# A nanobody against a helix and its neighbouring loops in a DUF3077 protein

The surface this nanobody covers on its target, a DUF3077 domain-containing protein from Cupriavidus, is one face of a helix, the loop leading into it, and the nearby N-terminal segment.

Target sequence: MTDIEHDDLFRRVGYYDFRAYTQRTSNGLNQGFVLVLHHMMLGTVQSVFRAGKPQAQSAIALAMALEKLQHLVAIAAEDDLPLGSGEQSI

Starting nanobody: EVQLVESGGGLVQPGGSLTLSCAASGFTFPIYGMAWYRQAPGKKRELVAYISKRGVTLYMKSVKGRFTISRDNAKNSVYLQMNSLRAEDTAVYYCAAHDPDYDDYYWGQGTLVTVSS

Structure prediction before any mutation:
């Protein structure tokens, strides 16, 4: 549709990497996600957070993912995130 | 009844500035995303800027750095500050309200912006 530019799709905070992205759903909508990598001495923990509900426009789904990313960054700046394998609910 | 009423359009010279306003009523404004779309003659309506309910902003590439979307939940209003205007910004600008839980849209009537010498 339109060229939408995002400067903040990736953030690094301490030993955390955050990346906002979208994926097309099976019914042709767009779901926003945040990928979180927590780099630790023994290895990296990866978690994926879903951002709201699927949207018809991928740019809007990405805005919702960026909103989630900012939320997670704020949590990580104060405390460790509750990470694990697979999809997370926070 | 949902209403979105745009204002602030007009004729401006290249390099000039305009502020568009959109007054919203008839829905719970703070839980909606808000957007500005534009439609130039012979073109499809396109997303110019979006602001989420929590203030996350998006801009189309050609307006990034020149346009600023903002919202005032106390006044149920959304704004588009347009600086460094160019001839290619000439279009009818539409305010839109977006419910992300249902992916539903409400539309304003549009306000014309003309950038010409």
């Amino acid at each position: 549709m339109t060229d939408i530019e995002h400067d903040d799709l990736f953030r690094r905070v301490g030993y955390y990497d955050f990346r906002a992205y979208t994926q097309r759903t099976s019914n042709g909508l767009n779901q926003g996600f945040v990928l979180v990598l927590h780099h630790m001495m023994l290895g990296t923990v990866q978690s994926v957070f879903r951002a709201g509900k699927p949207q018809a426009q991928s740019a809007i789904a990405l805005a919702m993912a960026l909103e989630k990313l900012q939320h997670l960054v704020a949590i990580a700046a104060e405390d460790d995130l509750p990470l694990g394998s697979g999809e997370q609910s926070i | 009844e949902v209403q979105l009423v745009e204002s602030g359009g007009g004729l401006v010279q290249p390099g000039g500035s305009l502020t568009l306003s959109c007054a919203a009523s008839g829905f719970t404004f703070p839980i909606y995303g808000m957007a500005w779309y534009r439609q130039a003659p012979g073109k499809k309506r396109e997303l110019v800027a979006y602001i989420s309910k929590r203030g996350v902003t998006l801009y189309m590439k050609s307006v990034k750095g020149r346009f600023t979307i903002s919202r005032d939940n106390a006044k149920n209003s959304v704004y588009l500050q347009m600086n460094s205007l160019r001839a290619e910004d000439t279009a009818v600008y539409y305010c839109a309200a977006h419910d992300p839980d249902y992916d539903d849209y409400y539309w304003g009537q549009g306000t014309l912006v003309t950038v010409s010498s």

Numbering is sequential along each chain, without an antibody scheme. The target helix presents a nonpolar patch of A59, I60, A63, M64 and L66, bordered by E67 and Q70. The preceding loop offers K53, Q55, A56 and Q57, and the N-terminal segment adds D3, I4 and E5. The binder's CDR2 lies along the helix, its CDR3 meets the loop, and framework residues reach both the loop and the N-terminal segment.

All structures and binding outcomes here come from prediction, and none has been measured. Each variant is built on the current lead, the best design up to that point, and compared with it. Mutations always refer to the binder.

## 1. S52T

S52T is likely a large improvement in predicted binding. In CDR2, serine hydrogen-bonds to target E67. Threonine keeps that bond and also packs against target A63 and E67, although binder Y50 loses touch with A63 and binder K61 stops packing against target D3. The added methyl group probably fills space against the helix without sacrificing the hydroxyl. This variant becomes the current lead.

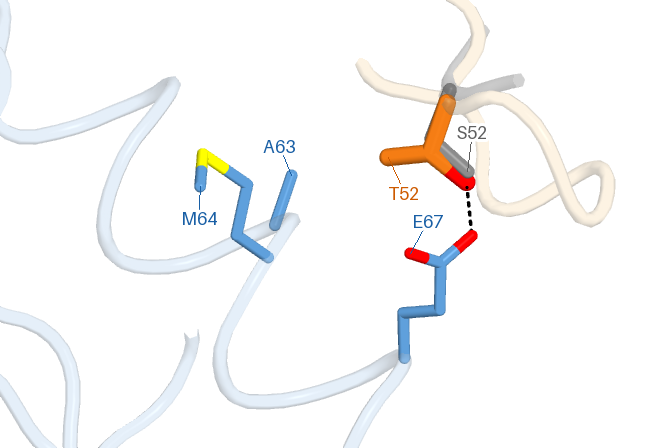
S52T beside target A63, M64 and E67, with the old side chain in gray, the new one in orange and target residues in blue. Dashes in these pictures mark polar contacts in a single prediction; only those that persist from model to model count as bonds in the text.

## 2. K53N

Introduced into the binder, K53N gives a predicted affinity that is compromised. Lysine and asparagine at this CDR2 position both merely graze target E67, so direct contacts do not explain the loss. Removing a positive charge near the glutamate may cost some longer-range attraction. The lead keeps K53.

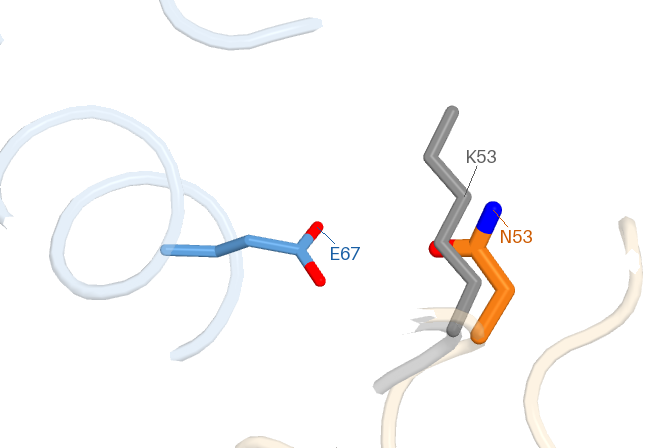
K53N shown with target E67.

## 3. P100L/D103E

With the current lead as the baseline, P100L/D103E sharply lowers predicted affinity. In CDR3, P100 rests on target M64 and its backbone hydrogen-bonds to target Q55, whereas leucine hardly reaches either. Glutamate at 103 keeps the bond to the target A56 backbone, but its packing shifts from Q55 to A56. A new salt bridge between binder D101 and target K53 does not compensate. A looser hold on Q55 is a plausible cause, and the pair is dropped.

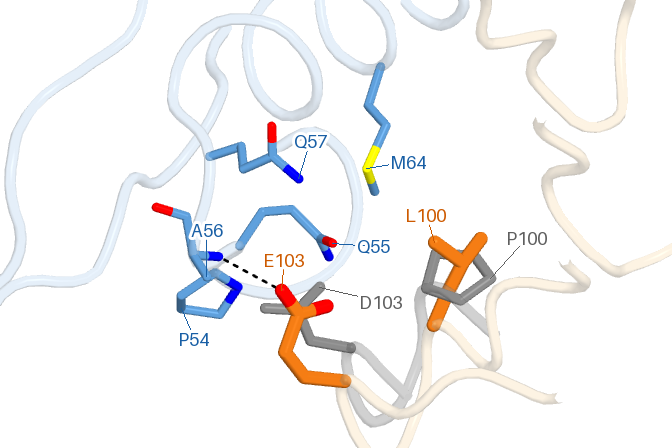
P100L/D103E with target P54, Q55, A56, Q57 and M64.

## 4. D103V

Against the target, D103V is predicted to make for a much worse binder. Aspartate lies against target Q55 and hydrogen-bonds to the backbone of target A56, a bond that a valine side chain cannot form. The variant cannot be placed reliably on the target, so its contacts are unknown, but the result suggests that D103 anchors CDR3. Aspartate stays.

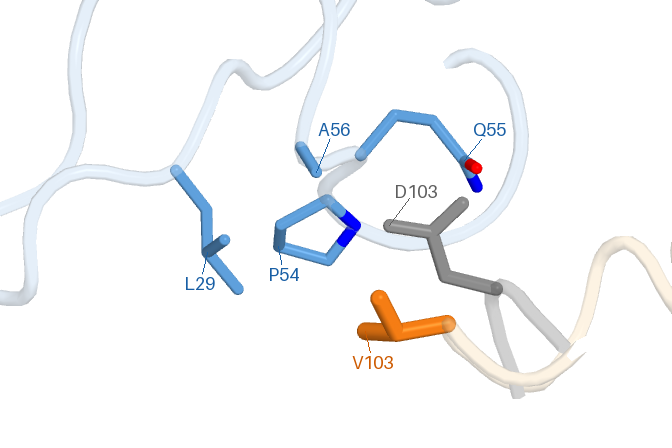
D103V with target L29, P54, Q55 and A56.

## 5. L58V/D103T

Owing to L58V/D103T, the modelled complex weakens greatly. In CDR2, valine retains leucine's contacts with target I4 and A59 and adds A63. Threonine at 103 finds no lasting partner, and binder Y105 loses its hydrogen bond to target Q57. The lost contacts point toward CDR3, though this variant cannot separate the two mutations. The lead is unchanged.

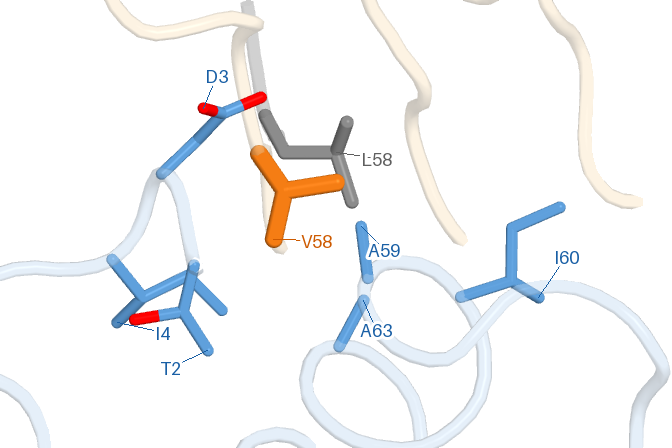
L58V among target residues including I4, A59, I60 and A63.

## 6. D101E

D101E is likely a wash for predicted affinity. Aspartate in CDR3 only brushes target K53, while the longer glutamate packs against it and forms a salt bridge. Binder K61 also regains its packing against target D3. An ion pair at the rim of an interface may repay little more than the cost of shedding water and ordering flexible side chains. The lead retains D101.

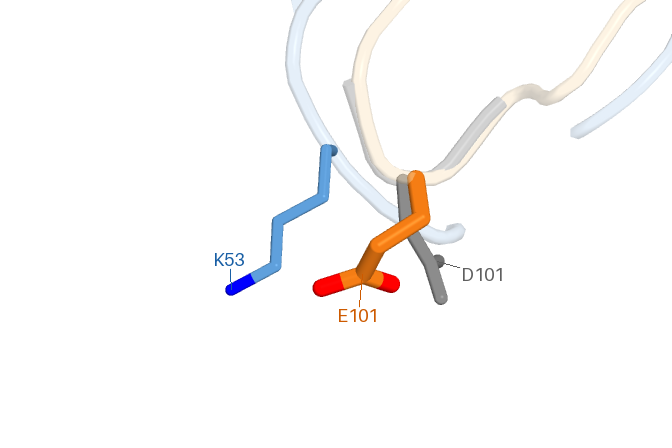
D101E shown with target K53.

## 7. V56T

Introduced into the binder, V56T compromises the computed affinity. This CDR2 valine sits against target A63, L66 and E67. Threonine has nearly the same shape and gains a hydrogen bond to target Q70, but gives up A63, which binder Y50 now touches. The new bond apparently does not make up for placing a hydroxyl on a largely nonpolar patch. Valine is kept.

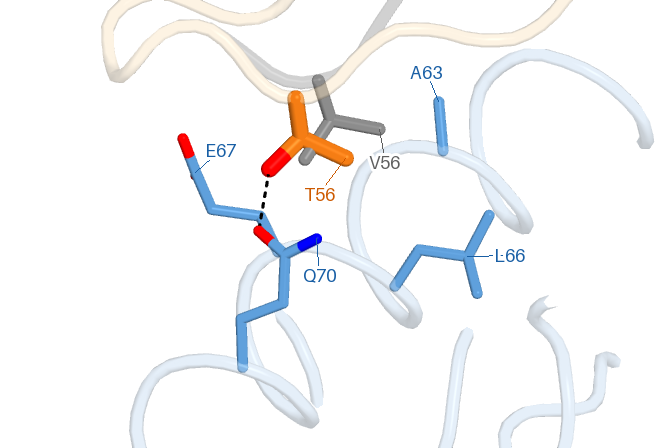
V56T with target A63, L66, E67 and Q70.

## 8. V56W/H98L

Against the target, V56W/H98L is expected to make for a far worse binder. No dependable binding geometry emerges. Tryptophan may be too bulky for valine's place on the helix, and leucine lacks the polar ring of CDR3 residue H98, which hydrogen-bonds to target Q55. Either or both could be responsible, and neither is carried forward.

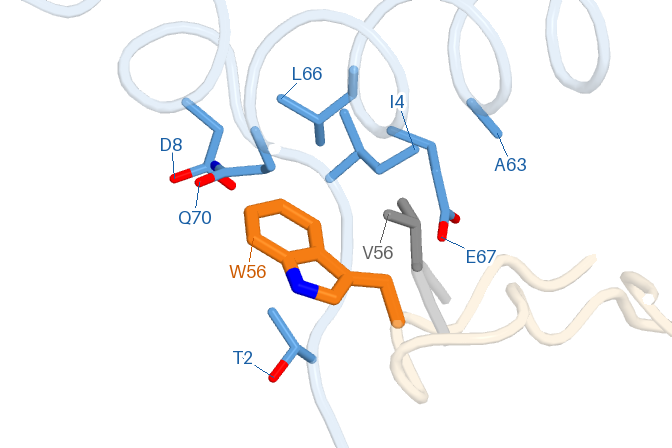
V56W among target residues including I4, A63, L66, E67 and Q70.

## 9. R54S

Owing to R54S, the predicted complex strengthens. Arginine in CDR2 leans on target E67 and bonds to it through the backbone, but forms no salt bridge despite its charge. Serine preserves those contacts and adds a side-chain hydrogen bond to E67, suggesting that a short donor suits the geometry better. Binder Y50 takes over from V56 in touching target A63, and binder K61 packs against target D3. This variant becomes the current lead.

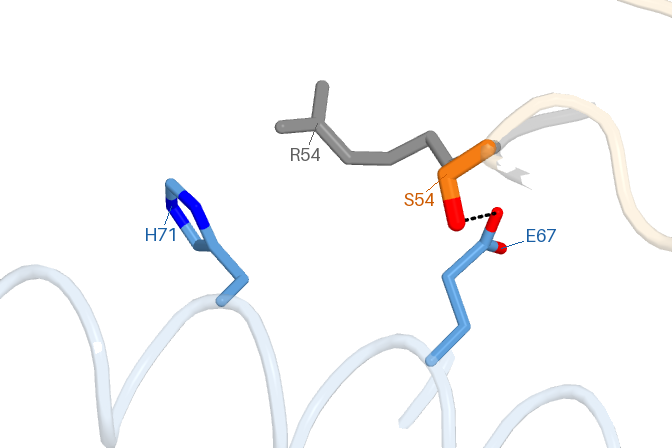
R54S with target E67 and H71.

## 10. T52I

T52I is likely a major setback for predicted binding. Isoleucine packs against target A63 and E67 as threonine does, but cannot hydrogen-bond to the glutamate. Binder K61 also loses its packing against target D3. Hydrocarbon alone seems insufficient here, perhaps because it covers a carboxylate without offering it a partner. Threonine remains.

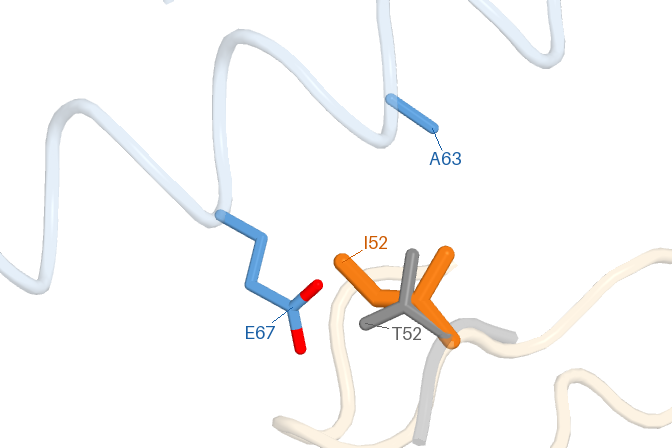
T52I with target A63 and E67.

## 11. T52S/G55R

Introduced into the binder, T52S/G55R gives a reduced predicted affinity. Serine keeps the hydrogen bond to target E67 but loses threonine's packing, while binder V56 regains contact with target A63. Arginine at CDR2 position 55, like glycine, has no stable contact with the target. Variant 1 suggests that the missing methyl group contributes, though the effect of G55R alone is unknown. The pair is set aside.

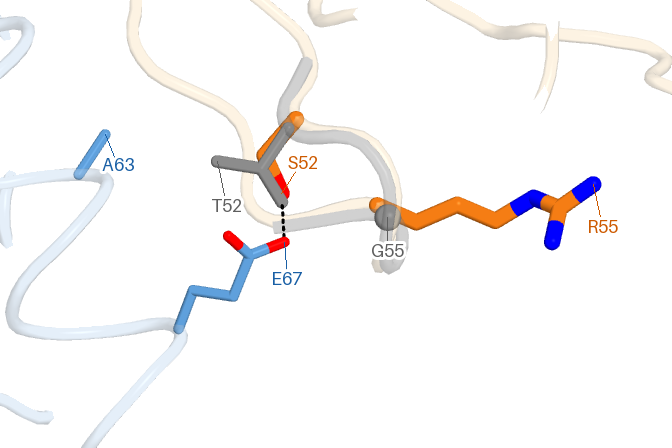
T52S/G55R with target A63 and E67.

## 12. S54H/V56Y

Relative to the current lead, S54H/V56Y lowers computed affinity for the target. Histidine still touches target E67 but loses the backbone and side-chain hydrogen bonds that serine makes. Tyrosine spreads across target A63, L66, E67 and Q70, while binder Y50 and T52 both lose A63. The larger side chains may disturb the close fit of CDR2. Neither is adopted.

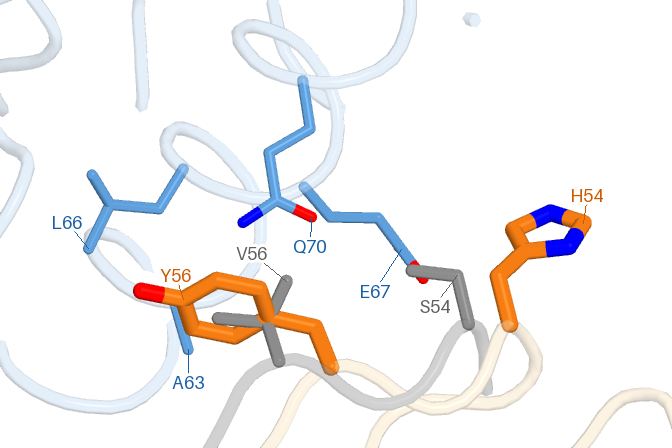
S54H/V56Y with target A63, L66, E67 and Q70.

## 13. K53R/Y59Q

Against the target, K53R/Y59Q makes for an essentially unchanged binder in the prediction. Arginine preserves the positive charge and the glancing approach to target E67. At CDR2 position 59, tyrosine only skims target D3, I4 and E5, and glutamine skims D3 alone. Binder M60 gains contact with target A59, while binder Y105 loses its bond to target Q57. Both mutated side chains appear peripheral, and the lead stands.

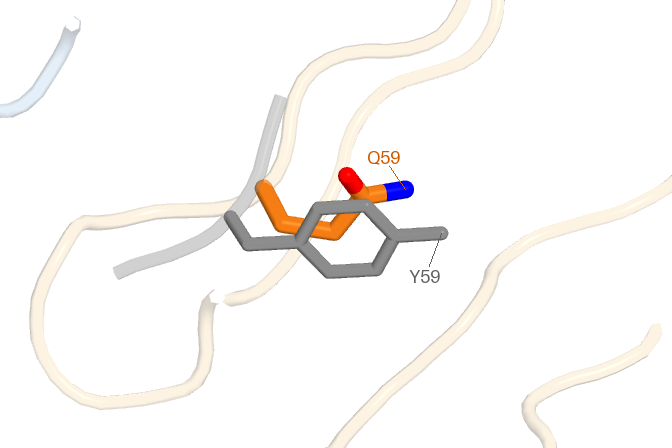
Y59Q, with no target residue near enough to be drawn.

## 14. L58V/Y105M

Owing to L58V/Y105M, the complex is predicted to strengthen. Valine contacts target I4 and A63, just as leucine does in this lead. Methionine in CDR3 gives up tyrosine's hydrogen bond to target Q57 and only grazes Q57 and I60, while binder framework residue Y37 now packs against Q57 as well as bonding to it. That closer fit may help, but the contacts give no clear explanation and neither mutation can be credited alone. Both enter the current lead.

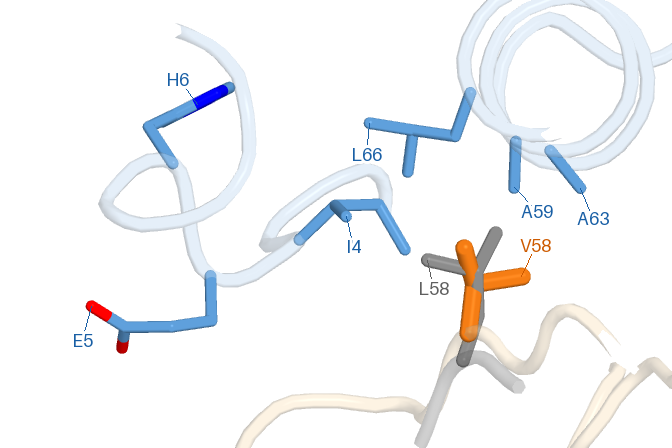
L58V among target residues including I4, A59, A63 and L66.

## 15. H98N/M105D

H98N/M105D is likely a setback for modelled affinity. Asparagine maintains the hydrogen bond to target Q55, and aspartate makes only faint contact with target K53. Binder Y37 lets go of target Q57, and binder K61 loses its backbone bond to target D3. These framework losses seem to outweigh new packing by binder L47 against target Q57 and I60, and by binder V58 against target A59. The pair is not retained.

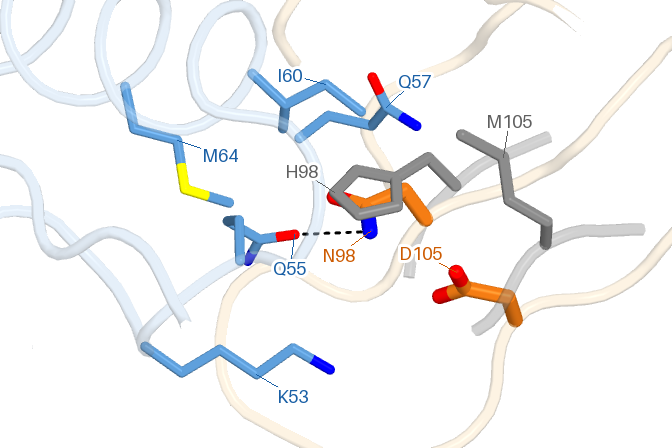
H98N/M105D with target K53, Q55, Q57, I60 and M64.

## 16. T52K

Introduced into the binder, T52K gives a predicted affinity that is severely compromised. Lysine could in principle pair with target E67, but the variant has no trustworthy placement from which to read contacts. Threonine fits closely against target A63 and E67, and a long, charged side chain probably cannot occupy the same space. The lead keeps T52.

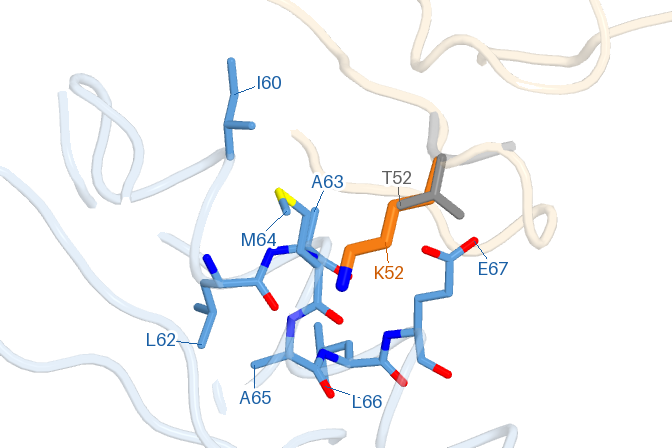
T52K laid onto the earlier design's pose, with target residues including I60, A63, M64, L66 and E67.

## 17. H98R

With the current lead as the baseline, H98R greatly lowers expected affinity. Arginine still hydrogen-bonds to target Q55, but binder P100 loses both its backbone bond to Q55 and its packing against target M64. Binder K64 also leaves target E5, and a new salt bridge from binder K53 to target E67 does not offset the losses. The longer side chain plausibly displaces the neighbouring part of CDR3. Histidine stays.

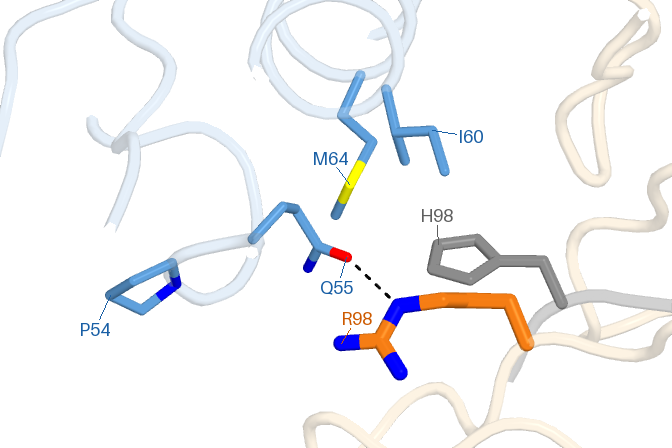
H98R with target P54, Q55, I60 and M64.

## What this target wants from a binder

The best design in the series is variant 14, which carries S52T/R54S/L58V/Y105M and is predicted to bind far better than the start, with a confidently modelled interface.

Final nanobody: EVQLVESGGGLVQPGGSLTLSCAASGFTFPIYGMAWYRQAPGKKRELVAYITKSGVTVYMKSVKGRFTISRDNAKNSVYLQMNSLRAEDTAVYYCAAHDPDYDDMYWGQGTLVTVSS

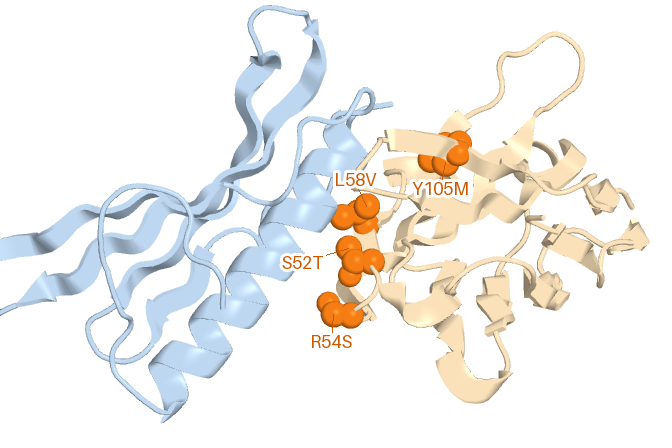
The whole final complex, with the target in pale blue, the binder in pale orange and the side chains that differ from the start as orange spheres.

Along the helix, the predictions favor compact CDR2 side chains. Target E67 is best served by short hydroxyl donors: threonine at binder position 52, which also packs against target A63, and serine at 54. Nonpolar V56 covers target L66, while binder Y50 covers target I60 and A63. A positive charge appears preferable at binder position 53, and valine at 58 with methionine at 105 is favored as a pair.

At the loop, the predictions favor keeping binder H98, P100 and D103 around target Q55, with the proline against target M64 and the aspartate bonded to the target A56 backbone. In the framework, Y37 holds target Q57, and K61 pairs its backbone with that of target D3.

The predictions disfavor isoleucine or lysine at binder position 52, threonine at 56, arginine at 98 and valine at 103. Every combination that places an aromatic ring at 56 or replaces D103 also fares worse. An added salt bridge or hydrogen bond is no assurance of better predicted binding, particularly when existing packing is lost along the way.